# Side-chain substitutions in a minibinder for a Spiroplasma NifU family protein

The target was a Spiroplasma SUF system NifU family Fe-S cluster assembly protein, or possibly one domain of it. The binder was an 82-residue miniprotein. All structures and outcomes described here were computed, and none was measured.

Target sequence: MNSLIKDNNYYRQIIVDHYSNPINKGILKTKESLTFHHYSNSCVDDFYFEITFNKNVVANAKFEGIGCAISTASIDIFASLIINKTIAEVLTINENYQNMLAAKKYQENILEDLLAFKNVLKQPNRIRCALIISESINEILLVKQGKK

Starting design: NSWRRILAIIDRLVARGLNLSFFDDPERRREVAEEIASSPRALEAFRERLRRYRESLDREDREALLEVLSRADAIVTLRGLQ

Here is the predicted structure of the unmutated complex.
Amino acid sequence: MNSLIKDNNYYRQIIVDHYSNPINKGILKTKESLTFHHYSNSCVDDFYFEITFNKNVVANAKFEGIGCAISTASIDIFASLIINKTIAEVLTINENYQNMLAAKKYQENILEDLLAFKNVLKQPNRIRCALIISESINEILLVKQGKK
Amino acid sequence: NSWRRILAIIDRLVARGLNLSFFDDPERRREVAEEIASSPRALEAFRERLRRYRESLDREDREALLEVLSRADAIVTLRGLQ
């Protein structure tokens, strides 16, 4: 693969790989873990997303459940990206990810493999699938910060 | 068989309180997913059935139907990202 070219085939393969062979499947359920359950009547998604904390740093992120290729891959990629990040860093990543999916200005460099979901804008019905992880992260962090 | 016959079977089994044992075979699940993926109407009809029956299906049957839908949706979605 040419390291200078991250074209549509490169990003599509990232989605395929994370859907077919997710890295972060398998919830740990420790005392330091917070979990959010996403279920949608309008789509095929039924996920549990879990963040395990060491103080204000993400020590691990895992998920369980069944869903579409976009939701599964975005959850798995996001889980890898936030490991060893502070809560503030996770919020910044999440804001930029939401902006990308809303066709707003965002910082490409901090999204890394989440850039694979830029092409989801071509399938508007799939944008909500890509946002499942973003909602789950916001809910978990609100609980962690004592805001819920 | 056509996806409409599969839906009719599912509807009948649920109405009788019977399990969806024909989804026990992974190869059968793969075949059904491919059939659903070829038709937008099929995909929507199966989604609507999952929504309608979710609370009346046991966990095994619900997860089997979810897996079929996930695979069918993935076929359509990944084709569109080419």
């Amino acid at each position: 693969m040419n390291s200078l070219i991250k074209d549509n085939n490169y990003y599509r393969q990232i989605i395929v790989d994370h859907y077919s062979n997710p890295i972060n499947k398998g919830i740990l359920k420790t005392k330091e873990s917070l979990t959010f359950h996403h279920y949608s009547n309008s789509c095929v998604d039924d996920f549990y997303f879990e963040i395990t904390f060491n103080k204000n740093v993400v020590a691990n992120a895992k998920f369980e459940g069944i869903g579409c290729a976009i939701s599964t891959a975005s959850i798995d990629i996001f889980a890898s990206l936030i490991i060893n990040k502070t809560i503030a860093e996770v919020l910044t990543i999440n804001e930029n990810y939401q902006n990308m999916l809303a066709a707003k200005k965002y910082q490409e460099n901090i999204l890394e493999d989440l850039l694979a979901f830029k092409n989801v804008l071509k399938q508007p019905n799939r944008i909500r699938c890509a946002l499942i992880i973003s909602e789950s992260i916001n809910e978990i962090l609100l609980v962690k910060q004592g805001k819920k | 068989n056509s996806w409409r016959r599969i839906l009719a079977i599912i509807d009948r089994l649920v109405a009788r309180g019977l399990n969806l044992s024909f989804f026990d075979d992974p190869e059968r699940r793969r075949e059904v997913a491919e059939e659903i993926a070829s038709s937008p109407r099929a995909l929507e009809a199966f989604r609507e059935r999952l929504r309608r029956y979710r609370e009346s299906l046991d966990r095994e049957d619900r997860e089997a139907l979810l897996e079929v839908l996930s695979r069918a949706d993935a076929i359509v979605t990944l084709r569109g990202l080419q």

The starting design met the target with its third and fourth helices. From helix 3, R51 lay against target N41, while R54 hydrogen-bonded to target Y39 and formed a salt bridge with target D46. R47 sat near the like charge of target R126.

Helix 4 ran from the target's loops to its helices. E63, L66 and L69 covered the loop residues V44 and I66 of the target, and S70 hydrogen-bonded to target Y19 and G67. D73 and T77 both engaged target R126. A74, L78 and L81 rested on the target helix bearing R12, V16 and Y19.

Each trial altered the best design so far, called the reference, and was compared with it. Residues belong to the binder unless identified as the target's.

## Trial 1: L66I

Next to the reference, the L66I variant was predicted to bind the target worse. In helix 4, L66 had nestled against target V44 and I66. The variant could not be placed reliably, so its contacts are unknown. Isoleucine is as hydrophobic as leucine but branches closer to the backbone, which may have suited the helix or this patch less well.

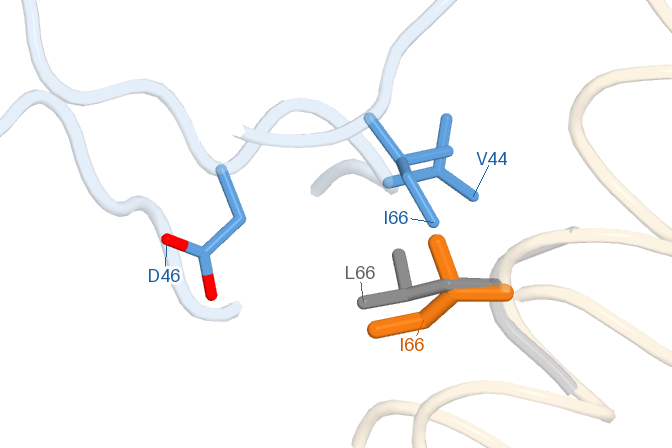
L66I is shown with target V44, D46 and I66, with the old side chain in gray, the new one in orange and target residues in blue. Each close-up shows one of several predicted models, with close polar atoms joined by dashes; some don't hold up in repeat predictions, and the text doesn't count them.

## Trial 2: E67D and S70A

The E67D/S70A variant was expected to bind less avidly than the reference. Position 67 only grazed target I66 with either acid. S70 had hydrogen-bonded to target Y19 and the backbone of target G67, whereas alanine, which has no hydroxyl, merely brushed that area. The lost bonds are the likelier cause, although neither substitution was tested alone.

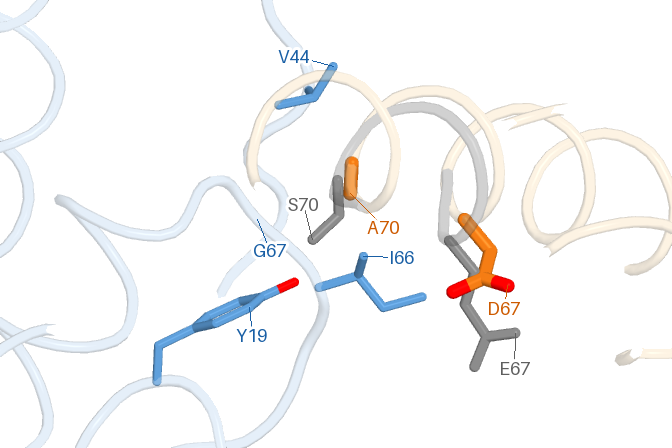
S70A and E67D are shown with target Y19, V44, I66 and G67.

## Trial 3: L66F and A74I

With L66F and A74I introduced, the predicted affinity for the target fell. Both larger side chains reached further: F66 added target G67 to the leucine's contacts, and I74 touched target A69 as well as Y19.

The binder shifted, however. Helix 3 gained contacts with the target loop around S42, but the R54 salt bridge, the S70 backbone bond to target Y19 and the L78 contact with target V16 disappeared. Added bulk at one or both positions probably displaced helix 4.

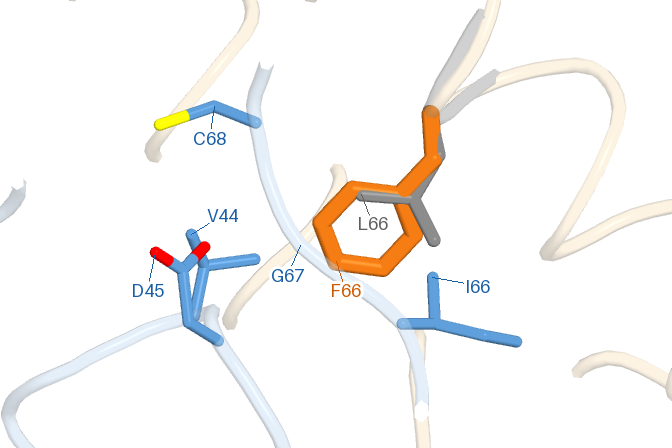
L66F is shown with target V44, D45, I66, G67 and C68, with the old binder laid onto the new pose.

## Trial 4: D73V

Next to the reference, the D73V variant was predicted to bind far worse. D73, in helix 4, had formed a salt bridge with target R126, and the valine variant yielded no dependable model of the complex. Valine offers an arginine neither charge nor a side-chain hydrogen bond, so the result suggests that this ion pair anchored the interface.

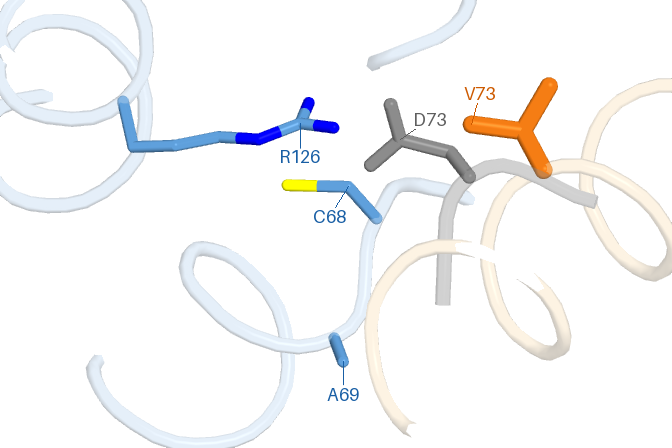
D73V is shown with target C68, A69 and R126.

## Trial 5: L66N

The L66N variant was expected to bind less avidly than the reference. Asparagine still touched target V44 but no longer target I66, and R51 lost its contact with target N41. A polar amide is a poor partner for aliphatic side chains. Taken with the earlier variants at position 66, this suggests that both the shape and the nonpolar character of leucine mattered.

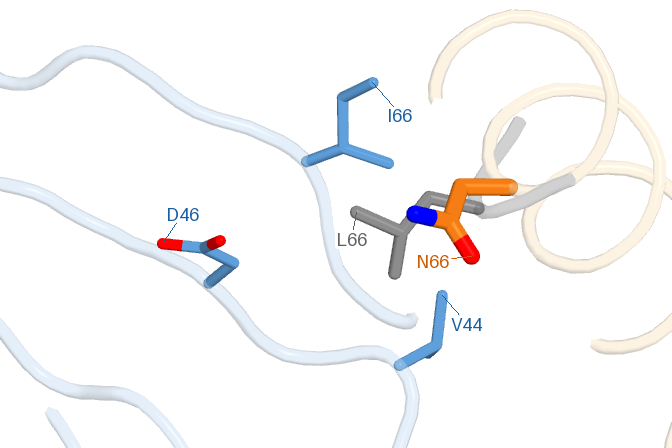
L66N is shown with target V44, D46 and I66.

## Trial 6: L20A

With L20A introduced, the predicted affinity rose, and this variant became the reference. Position 20 lay in a loop and made no consistent target contact with either side chain. Elsewhere, R54 exchanged its salt bridge with target D46 for hydrogen bonds to the backbone of target S40, C43 and V44. The smaller residue may have let the helices settle differently, but the contacts do not reveal how.

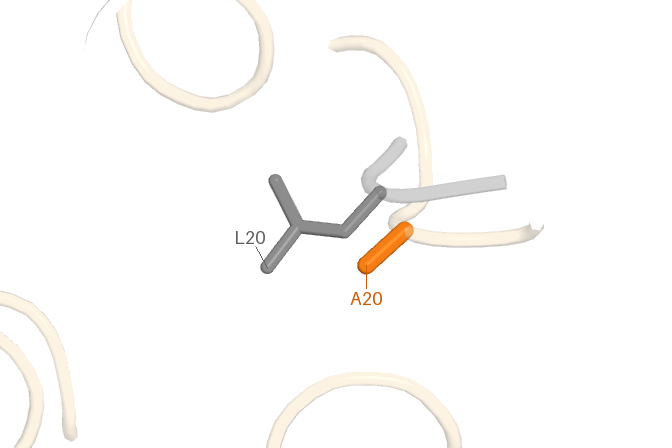
L20A is shown, with no target residue close enough to be drawn.

## Trial 7: L78F and G80N

Next to the reference, the L78F/G80N variant was predicted to bind better, and both substitutions were carried forward. In the reference, L78 had lain against target I15 and V16, with a backbone hydrogen bond to target R12. Phenylalanine kept these contacts and extended to target Y19 and A69. G80 had skimmed target Q123, while N80 found no regular partner.

L50 also reached target V44, and D73 and T77 engaged target A69, although T77 lost a backbone bond to target Q123 and L81 left target N119. Fuller coverage of the hydrophobic patch is a plausible explanation, but so is a steadier helix after the removal of glycine. The trial could not separate them.

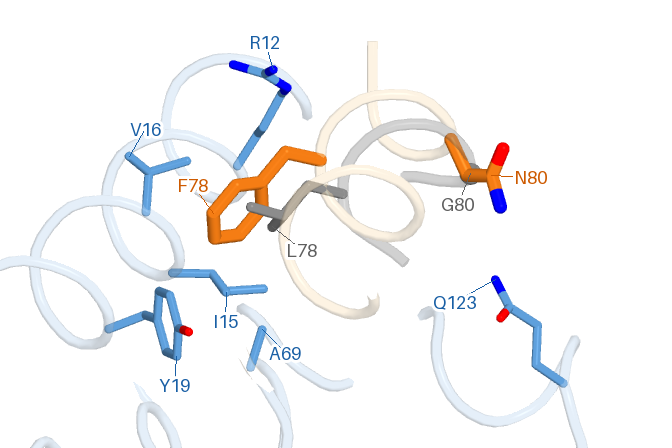
L78F and G80N are shown with target R12, I15, V16, Y19, A69 and Q123.

## Trial 8: P40E

The P40E variant was expected to bind more avidly than the reference and took its place. P40, in helix 3, had made no lasting contact with the target. Glutamate formed a salt bridge with target R126, the arginine already paired with D73. R51 also gained a contact with target V44, and N80 a hydrogen bond to target Q123.

The added negative charge probably drove the gain, which came even though R47 moved back near target R126 and R71 lost a backbone bond to target Y19.

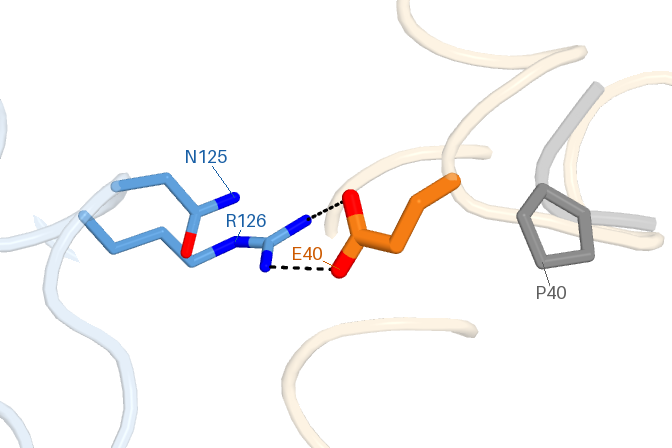
P40E is shown with target N125 and R126.

## Trial 9: Q82E

With Q82E introduced, the predicted affinity held steady, so glutamine was retained. This C-terminal residue rested against target R12 in both forms, and glutamate added a salt bridge. An ion pair at a mobile, probably water-exposed chain end may contribute little.

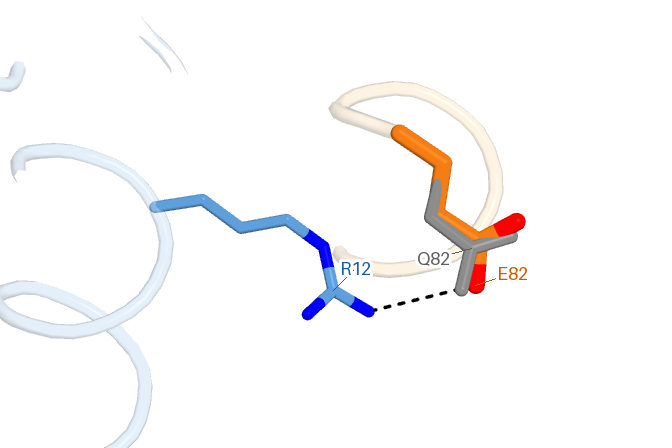
Q82E is shown with target R12.

## Trial 10: F78M

The F78M variant was predicted to bind about as well as the reference, which kept its phenylalanine. Methionine preserved the backbone bond to target R12 and the contacts with target I15 and V16. It fell short of target Y19 and A69, and T77 also parted from target A69. A long, flexible hydrophobic side chain apparently sufficed without the ring's extra contacts.

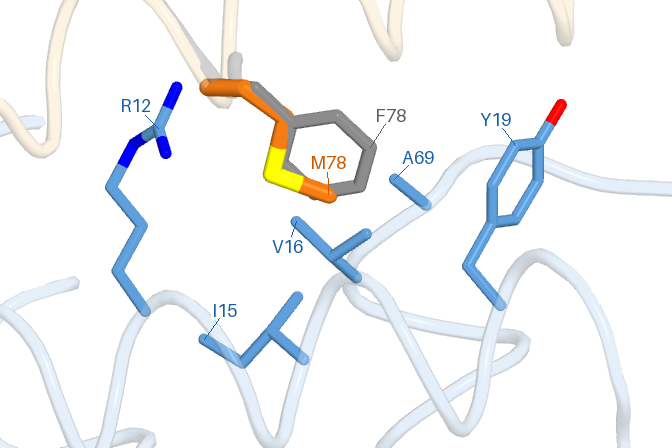
F78M is shown with target R12, I15, V16, Y19 and A69.

## Trial 11: V76Y

The V76Y variant was expected to bind less avidly than the reference. Valine and tyrosine alike made only glancing contact with target R126. Their neighbor T77, however, no longer nestled against target A69 and R126, and N80 lost its bond to target Q123. The bulky ring seems to have disturbed this part of helix 4 without finding a partner of its own.

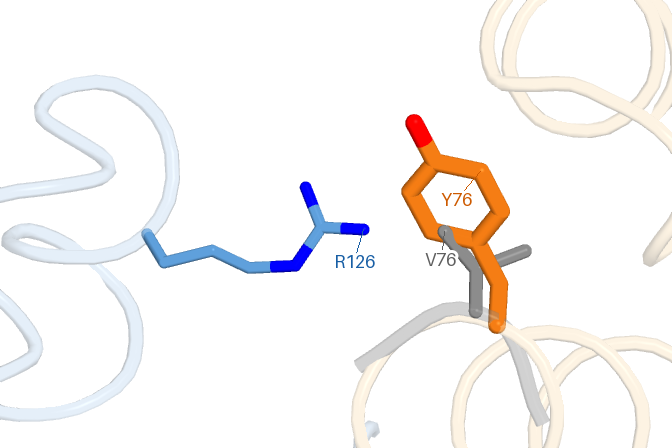
V76Y is shown with target R126.

## Trial 12: E55R

With E55R introduced, the predicted affinity was essentially unchanged, and the reference stood. E55, in helix 3, had hydrogen-bonded to target Y39, whereas arginine made no persistent contact. Tolerance of both the lost bond and the reversed charge suggests a peripheral position.

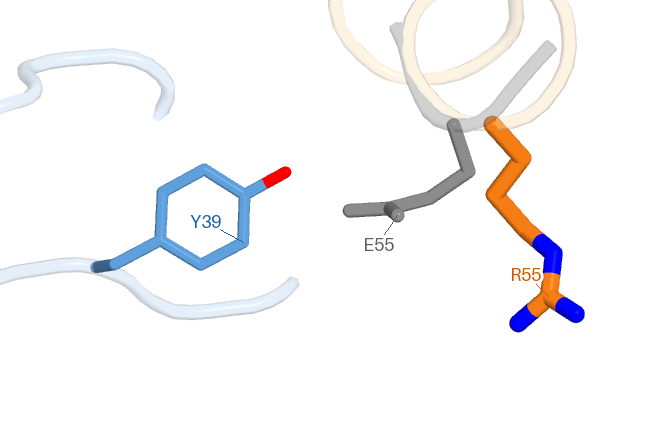
E55R is shown with target Y39.

## Trial 13: E55A

The E55A variant was predicted to bind the target as well as the reference did, and it did not replace it. Alanine also gave up the bond to target Y39. Since a long cationic residue and a small neutral one fared alike, that bond probably contributed little.

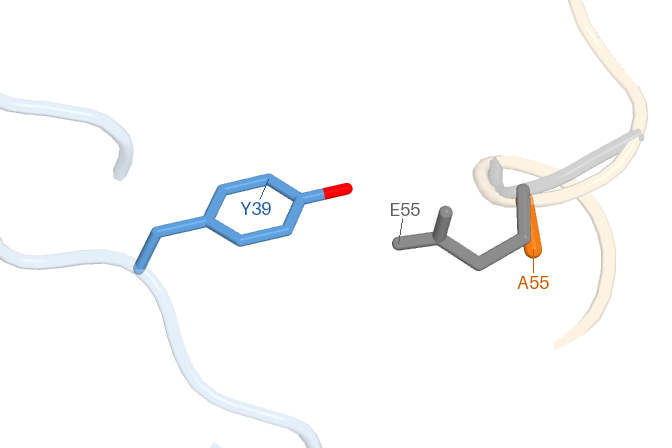
E55A is shown with target Y39.

## Trial 14: R54E and T77Q

The R54E/T77Q variant was expected to bind far less avidly than the reference. R54 had leaned on target Y39 and bonded to the backbone of target S40 and C43. T77 had fitted against target A69, I70 and R126 while hydrogen-bonding to that arginine. No trustworthy placement emerged for the variant, and this trial alone could not assign the loss to either substitution.

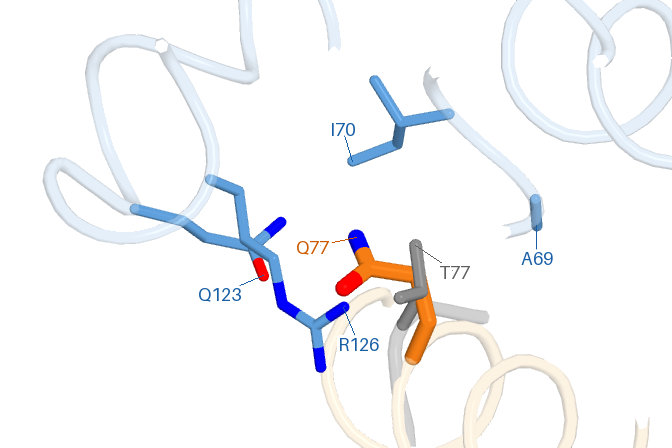
T77Q is shown with target A69, I70, Q123 and R126.

## Trial 15: R54E and F78L

With R54E and F78L introduced, the predicted affinity fell. E54 touched and hydrogen-bonded to target Y39 but lacked the arginine's bonds to the loop backbone. Nearby, R51 bonded to the backbone of target S42, and R62 paired with target D46.

L78 contacted target R12 and V16 but missed target I15, Y19 and A69, and D73 lost its bond to target A69. Thinner coverage of the hydrophobic patch may have been responsible, although both ends of the interface had changed.

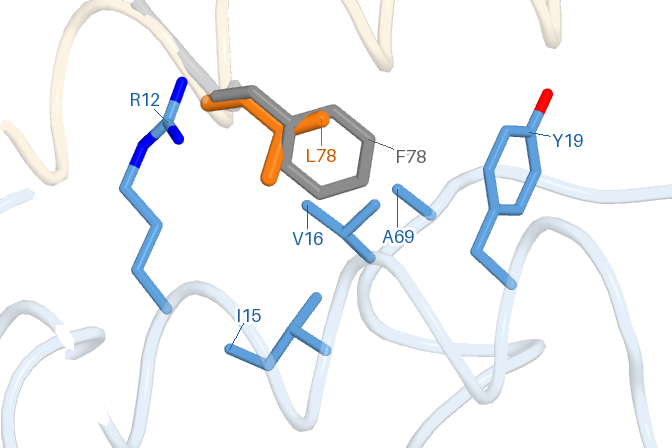
F78L is shown with target R12, I15, V16, Y19 and A69.

## Trial 16: R54E

Next to the reference, the R54E variant was predicted to bind about equally well, so arginine stayed. Glutamate gave up the arginine's contacts and only brushed target N41. R51 again bonded to target S42 and R62 to target D46, perhaps in compensation.

Because R54E was tolerated alone, the losses in the preceding two trials point to T77Q and F78L, at least in combination with it. Glutamine may have been too long for the snug site that threonine occupied.

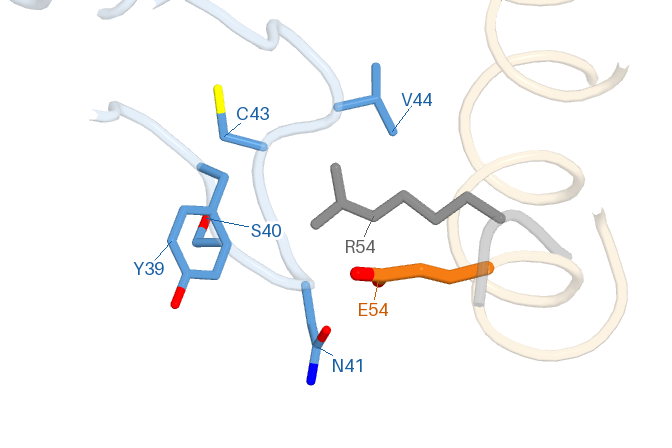
R54E is shown with target Y39, S40, N41, C43 and V44.

## The final design

The best design came from trial 8 and carried L20A, P40E, L78F and G80N. It was predicted to bind far better than the starting design, and its interface was modelled with confidence.

Final sequence: NSWRRILAIIDRLVARGLNASFFDDPERRREVAEEIASSERALEAFRERLRRYRESLDREDREALLEVLSRADAIVTFRNLQ

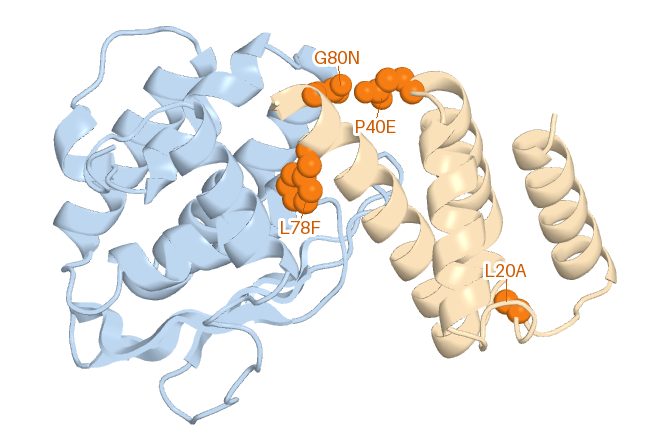
The final complex is shown with the target in pale blue, the binder in pale orange and the side chains that differ from the start as orange spheres.

## What this target wants from a binder

The predictions favor acidic residues around target R126, above all aspartate at binder position 73, supported by glutamate at 40. They also favor leucine at 66 against target V44 and I66, and a long hydrophobic residue at 78, phenylalanine or methionine, over target I15 and V16. On less direct evidence, they favor small hydroxyl-bearing residues in between: serine at 70 for target Y19 and G67, and threonine at 77 beside target R126. Away from the interface, alanine was preferred to leucine at 20.

Positions 54, 55 and 82 tolerated changes in charge, and gaining or losing a polar contact there made little predicted difference. The models argue against removing the acid at 73, placing isoleucine or asparagine at 66, putting tyrosine at 76, or enlarging 66 and 74 together.